# Reworking a minibinder against a putative pre-16S rRNA nuclease

The starting design is a 74-residue minibinder with two helices. It has no reliably predicted resting place on its target, a putative pre-16S rRNA nuclease from the Microgenomates group. All structures and binding changes here are computed, not measured in the lab.

Target sequence: MKYLGIDFGLRRVGLATSDGELASPLKIIEGKNLKELIKKVLEESMGFDRIVVGMPEGKTGKMVNGFINNLKKHGLEVVEADETLSSREAQSIAVISGVSRKKRKFNDDKAAAIILQNYLDTL

Starting design: SEEEEKEEISIIIRALRYIKLIVYLLYFDVREEAEEEKEGDEKEEKEKLAAIILKITRFLRRLLKKLRRIKRAQ

Structure prediction before any mutation:
């Protein structure tokens, strides 16, 4: 069982992977617009059995819902994950502790790993 | 009282979730530093450290699962 975790953002998407036990950051994808980001993420999603997407509250959630529907139309199994202890908390801790390096865009892919790990912990 | 014990377990669970998050973020940083190093003693030491941190993360995950099961049984 291969899992992909997604922390969806407007200009960047964080990706993480797991074989079902521990999630690991994979990469950060950048795009100029939503259409380009969807294309790139769809390409990366191929070969995974389950896609776990972090669901932000509010207006940003509408964009993420559109993305999820696109993935489902391509036959992917998609699960919506609660953002409790999600990217916002991870970002705050990383900044305060100084564990982030600028060149790695620390928060996006690590946030995706935390989202995926939180989902895996519920199984 | 049972209600007081259940509240204490909840506080412990929240604290452990926070600690696990910090340790997990540390694991990511050490692993990335090891990947950036070329072969040598420094890379090996960082890989050993990452393995230790990962073991701590796995322990915290198992402990949280056990505590959540205990809380639900009450």

Each mutant is made from the working design, meaning the best so far, and compared with it.

## K20I, I22Q and L54Q

Problem. Binder Lys20 and Ile22 lie in helix 1 and Leu54 in helix 2, all without established partners. Would these swaps help or hurt the predicted interaction?

Solution. They hurt, and are dropped. Two glutamines replace hydrophobic side chains, but with no settled pose, contacts cannot explain the loss.

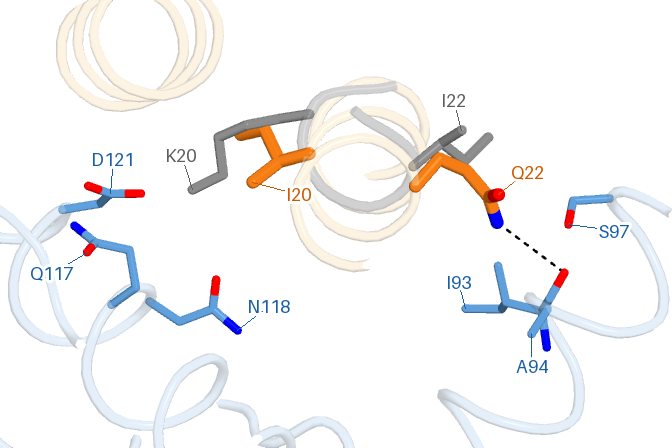
I22Q and K20I with target Ile93, Gln117 and Asp121, showing old side chains in gray, new ones in orange and target residues in blue. Only one of the repeated predictions is pictured each time, with dashes for its possible hydrogen bonds; the discussion ignores those that don't recur across predictions.

## R17K, R58I and R61M

Problem. Binder Arg17 in helix 1 keeps its charge as lysine, while Arg58 and Arg61 in helix 2 turn hydrophobic. None has known contacts. Should this mutant get priority?

Solution. Not particularly, since predicted binding is about the same. Its placement remains uncertain, and the starting design stays.

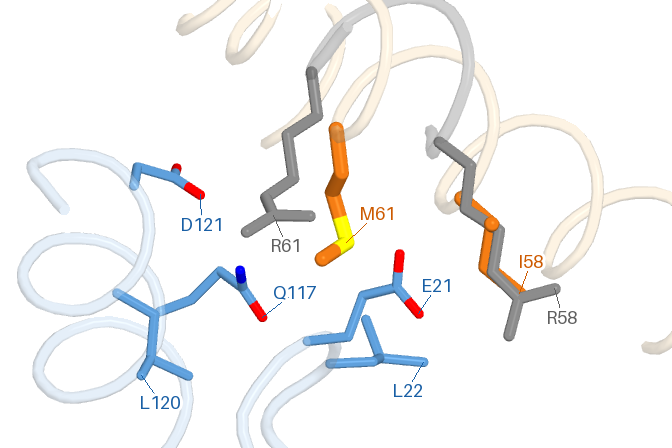
R61M and R58I with target Glu21, Leu22, Leu120 and Asp121.

## R17L, L25Q and E36P

Problem. Binder Arg17, Leu25 and Glu36 sit in helix 1, their partners undefined. Do these swaps reduce predicted affinity?

Solution. Yes, and they are discarded. No dependable pose emerges. Proline may disturb the helix, or glutamine may remove useful hydrophobic surface, but the effects cannot be separated.

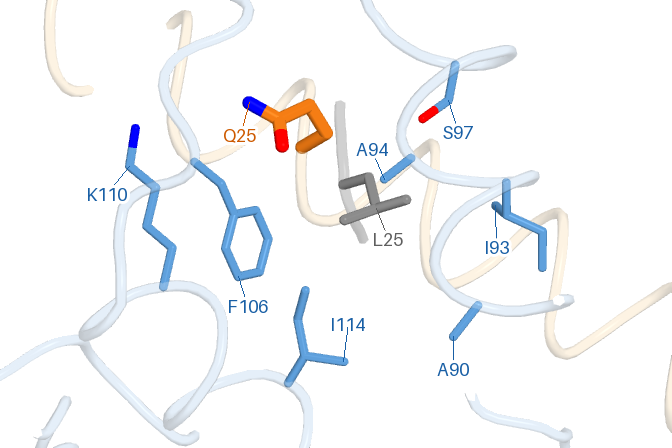
L25Q with target Ile93, Phe106, Lys110 and Ile114.

## Y18I, E33Y and K65H

Problem. Binder Tyr18 and Glu33 in helix 1 and Lys65 in helix 2 have no assignable contacts. After these swaps, how does the mutant compare with the working design?

Solution. It is predicted to bind comparably and is not kept. Removing one tyrosine and adding another leaves the docking unresolved.

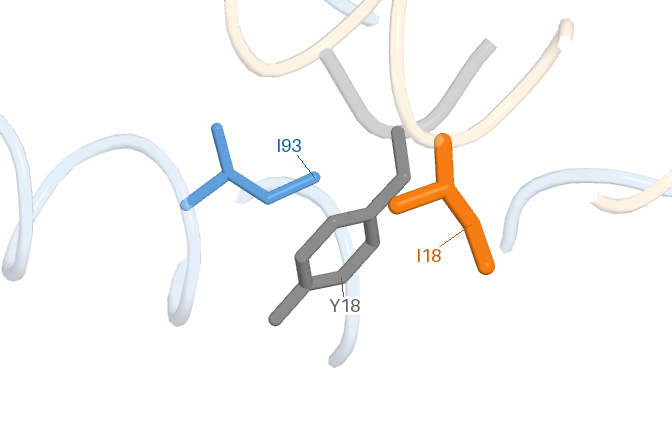
Y18I with target Ile93.

## L21M and R31L

Problem. In the still unplaced helix 1, binder Leu21 becomes a more flexible methionine and Arg31 loses its charge. Would this help or hurt?

Solution. Neither, really: predicted binding hardly moves. No clear pose appears, and the starting design stays.

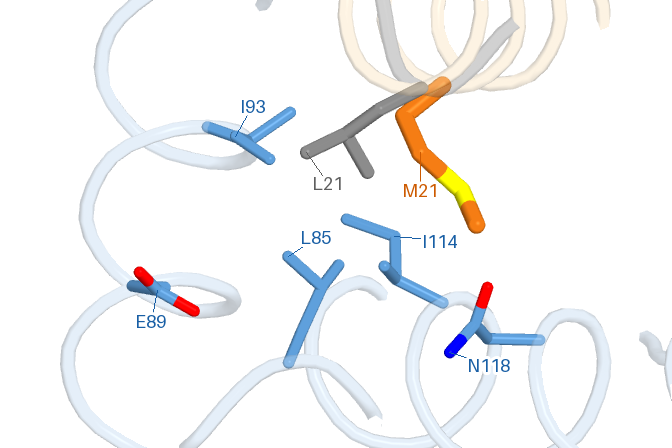
L21M with target Leu85, Ile114 and Asn118.

## Y18I, Y24F and F28L

Problem. Binder Tyr18, Tyr24 and Phe28 are helix 1 aromatics without established partners. Two lose their rings and one its hydroxyl. Is this mutant worth prioritizing?

Solution. Yes. Predicted binding rises, and it becomes the working design, now with a definite pose. Binder Phe24 rests against Ala113, Ile114 and Gln117 on a target helix, and binder Leu28 meets target Pro25 on a strand. Binder Ile18 makes no consistent contact. Nonpolar side chains probably suit this largely nonpolar patch, though this mutant alone cannot divide the credit.

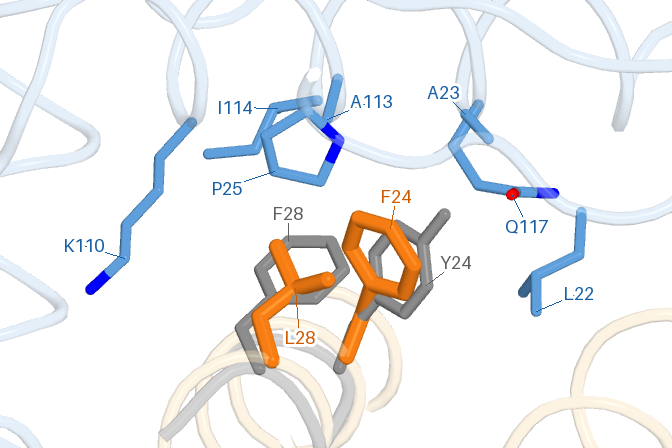
Y24F and F28L with target Pro25, Ala113, Ile114 and Gln117.

## F24L, R31M and E33N

Problem. Binder Phe24 covers target Ala113, Ile114 and Gln117. Further along helix 1, Arg31 hydrogen-bonds to target Ser24 and Glu33 grazes target Lys102. Do these swaps lower predicted affinity?

Solution. Yes, so the working design stands. The pose becomes uncertain again. Leucine may cover the patch less fully than the ring, and methionine cannot replace arginine's hydrogen bond; either could contribute.

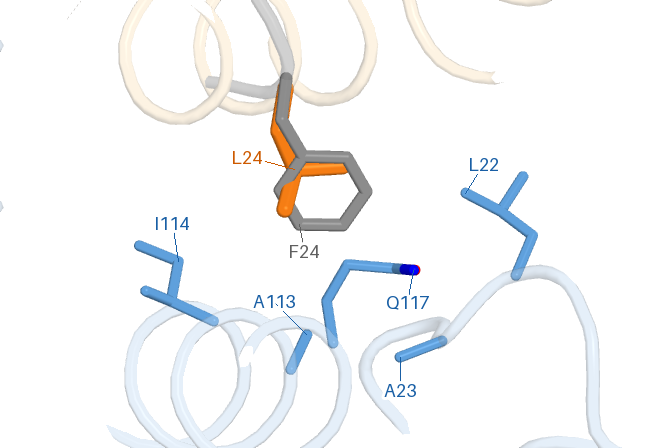
F24L with target Ala113, Ile114 and Gln117.

## L28F

Problem. Binder Leu28 lies against target Pro25. Would restoring the original phenylalanine help or hurt?

Solution. It hurts predicted binding, and leucine stays. This swap alone unsettles the pose, which shows that Leu28 contributes to the earlier gain. The ring is probably too bulky or rigid for the space beside target Pro25.

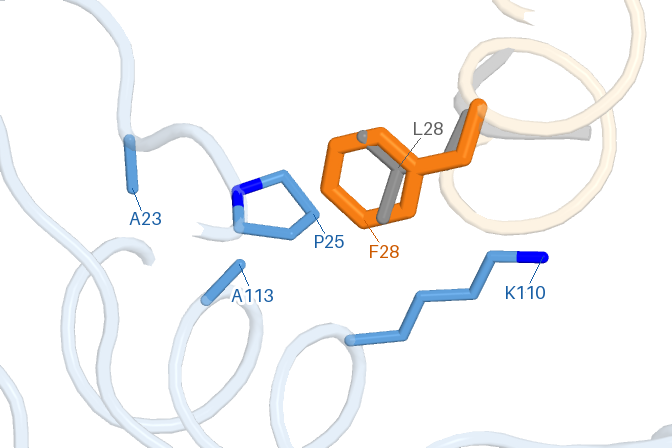
L28F with target Ala23, Pro25, Lys110 and Ala113.

## Y27K, R58E and R68Q

Problem. Binder Tyr27 in helix 1 leans on target Leu22. In helix 2, Arg58 forms a salt bridge with target Glu21, and Arg68 just reaches target Asp121. Should these swaps get priority?

Solution. No. Predicted binding falls sharply, and they are dropped. The mutant has no reliable placement. Lysine may be a poor partner for target Leu22, and glutamate may repel target Glu21, but no swap is tested alone.

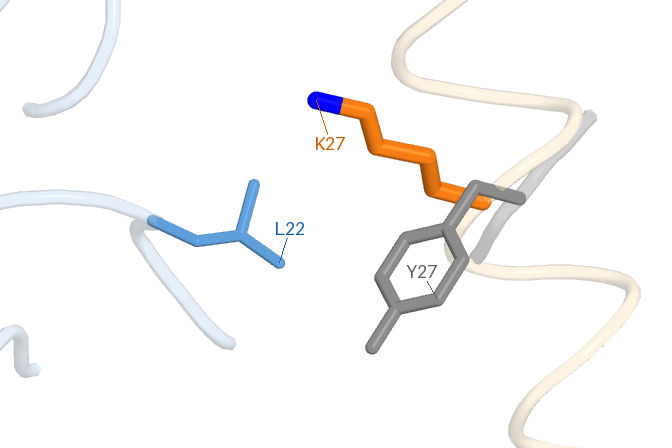
Y27K with target Leu22.

## L54I

Problem. Binder Leu54 in helix 2 also touches target Leu22, a loop residue. With isoleucine there, how does the mutant compare?

Solution. Modelled binding is comparable, so leucine remains. Ile54 makes the same contact, suggesting that this spot accepts either branching pattern in a hydrophobic side chain.

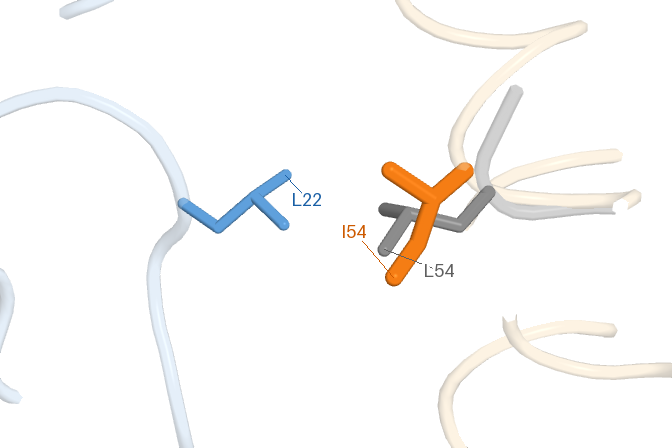
L54I with target Leu22.

## K20A and E33D

Problem. Binder Lys20 forms a salt bridge with target Asp121, while binder Glu33 brushes target Lys102. Would shortening both help or hurt?

Solution. Neither, by prediction, and the swaps are not kept. Neither new residue holds a steady contact. Binder Leu64 now touches target Asp121, while binder Lys65 loses its hydrogen bond to the backbone of target Leu123. The Lys20 salt bridge appears dispensable here.

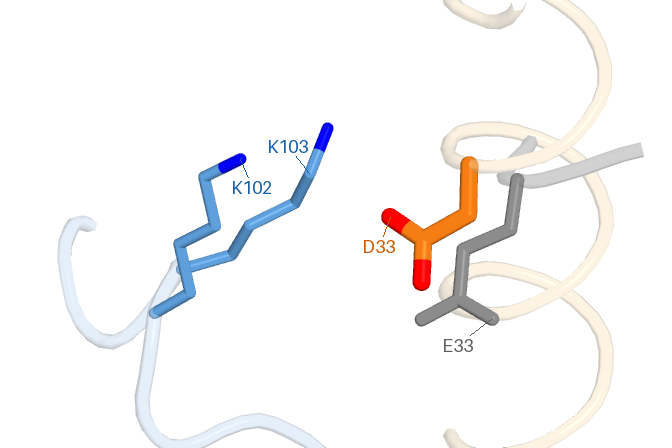
E33D with target Lys102 and Lys103.

## K20F, L54E and R61E

Problem. Binder Lys20 pairs with target Asp121, and binder Leu54 touches target Leu22. Binder Arg61 lies against that same aspartate, forms a salt bridge with it and hydrogen-bonds to the backbone of target Leu120. Does this mutant deserve priority?

Solution. Not especially: predicted binding is about level, and the working design stands. Binder Phe20 meets target Gln117, Glu54 only skims target Leu22, and Glu61 brings a like charge near target Asp121.

Elsewhere, binder Leu21 shifts from target Ile114 to Ile93, binder Thr57 and Arg58 gain contact with target Leu22, and binder Lys65 loses its backbone hydrogen bond. New packing may offset the poorer charge pairing.

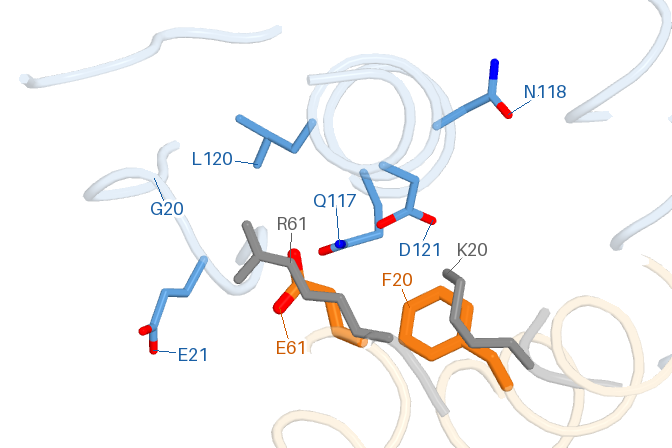
R61E and K20F with target Gln117, Leu120 and Asp121.

## T57K

Problem. Binder Thr57 in helix 2 makes no lasting contact with the target. Does a longer, positively charged lysine reduce predicted affinity?

Solution. No, it raises predicted affinity greatly and joins the working design. Lys57 lies along target Gln117 and forms a salt bridge with target Asp121. Lysine probably spans a gap that threonine cannot, supplying both packing and a complementary charge.

Helix 1 adjusts too: its Leu21 gains contact with target Asn118, and its Leu25 with target Ile93 and Ser97. Binder Ile22 leaves target Ile93, and binder Glu32 loses a salt bridge with target Lys110. The gain belongs to this one swap, though perhaps not only to its own contacts.

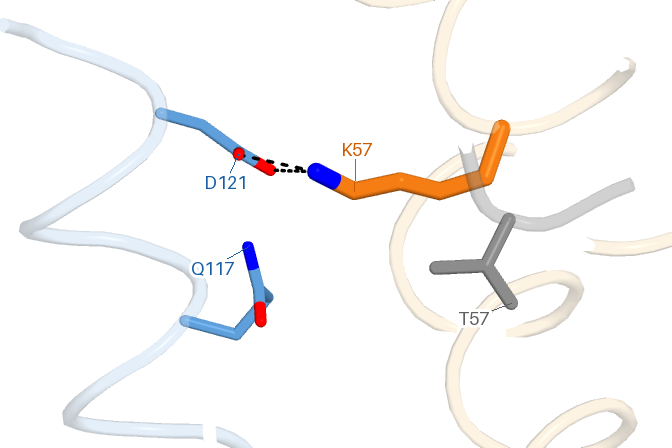
T57K with target Gln117 and Asp121.

## L21N and I22L

Problem. Binder Leu21 nestles against target Leu85, Ile114 and Asn118, while its neighbour Ile22 has no steady partner. Following these swaps, how does the mutant compare?

Solution. It is predicted to bind better, and both swaps carry forward. Binder Asn21 still touches target Ile114 and hydrogen-bonds to target Asn118. Binder Leu22 reaches target Ile93 and Ile96. Binder Lys20 also gains a hydrogen bond to target Asn118, while binder Leu25 trades target Ile114 for Phe106.

An amide plausibly suits the polar asparagine opposite it, and leucine's shape may reach the hydrophobic pair more easily. Either swap could drive the gain.

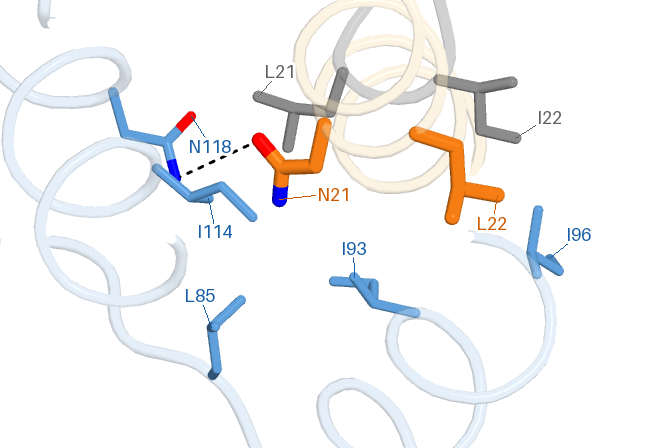
L21N and I22L with target Ile93, Ile96, Ile114 and Asn118.

## F24K and E36D

Problem. Binder Phe24 now sits among target Ala23, Ala113, Ile114 and Gln117, while binder Glu36 has no regular contact. Would these swaps help or hurt?

Solution. They hurt predicted binding badly and are discarded. The pose is no longer well defined. Placing a charge in a mostly nonpolar patch is the likelier cause. Both mutants that remove Phe24 do worse, although each carries other swaps.

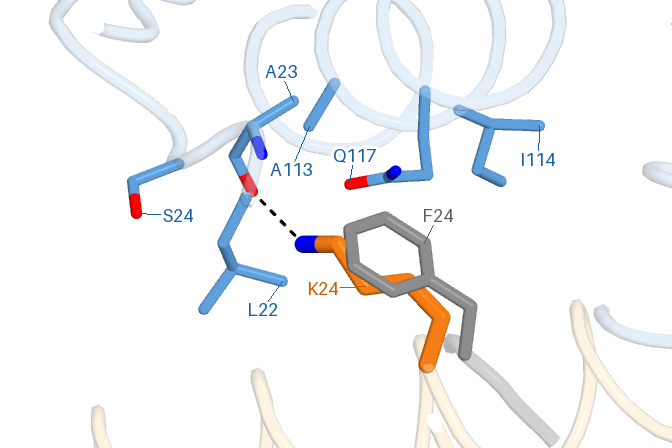
F24K with target Ala23, Ala113, Ile114 and Gln117.

## R17M, D29N and R31K

Problem. In helix 1, binder Arg17 and Asp29 form salt bridges with target Glu89 and Lys110 respectively, and binder Arg31 hydrogen-bonds to target Ser24. Should this mutant be prioritized?

Solution. Yes. Predicted binding rises, and all three swaps are kept. Binder Met17 rests on target Glu83, Asn29 hydrogen-bonds to target Ser100 and Lys110, and Lys31 scarcely reaches target Ser24.

Binder Leu25 returns from target Phe106 to Ile114, and binder Leu28 gains target Lys110. Packing is lost between binder Lys20 and target Asp121, and between binder Leu22 and target Ile96. The new packing and hydrogen bonds may outweigh two lost salt bridges, but each swap's share is unknown.

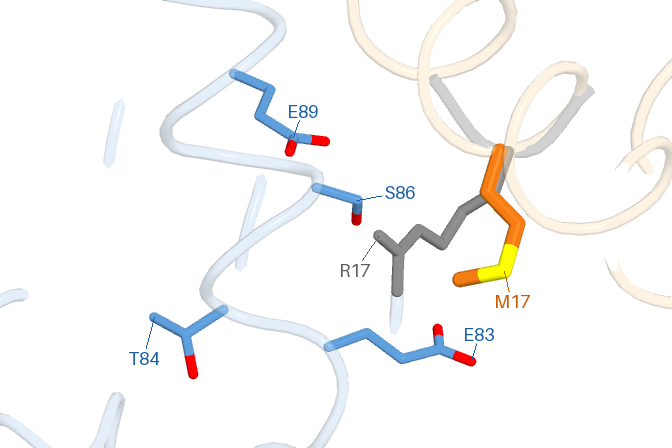
R17M with target Glu83, Thr84, Ser86 and Glu89.

## What the target wants from a binder

The best design combines R17M, Y18I, L21N, I22L, Y24F, F28L, D29N, R31K and T57K. It has a well-defined modelled interface and is predicted to bind far better than the start.

Final design: SEEEEKEEISIIIRALMIIKNLVFLLYLNVKEEAEEEKEGDEKEEKEKLAAIILKIKRFLRRLLKKLRRIKRAQ

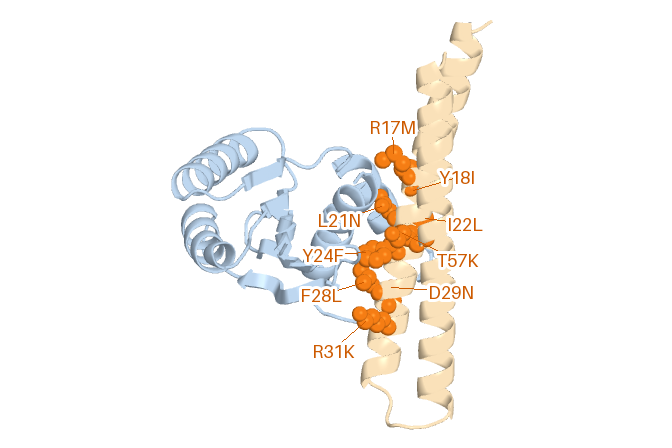
The final complex, with the target in pale blue, the binder in pale orange and side chains that differ from the start as orange spheres.

The predictions favor a largely hydrophobic face on helix 1, with side chains of particular sizes. Phenylalanine at binder position 24 covers target Ala23, Ala113, Ile114 and Gln117, whereas position 28 prefers leucine beside target Pro25. Binder Ile18 and Leu22 line the target helix around Ala90, and binder Leu25 meets target Lys110 and Ile114. Target Leu22 is covered by binder Tyr27 and by leucine or isoleucine at position 54.

Around this face, they favor matched polar groups. The clearest case is lysine at binder position 57, reaching target Asp121. Binder Asn21 hydrogen-bonds to target Ser86 and Asn118, and binder Asn29 to target Ser100 and Lys110, though both arrive alongside other swaps. Binder Arg58 pairs with target Glu21. Not every salt bridge seems essential: before Lys57 is present, mutants lacking binder Lys20 or Arg61 fare about the same.

The predictions disfavor phenylalanine at binder position 28. With less certainty, because the swaps come in groups, they also argue against leucine or lysine at 24, lysine at 27 and a negative charge at 58.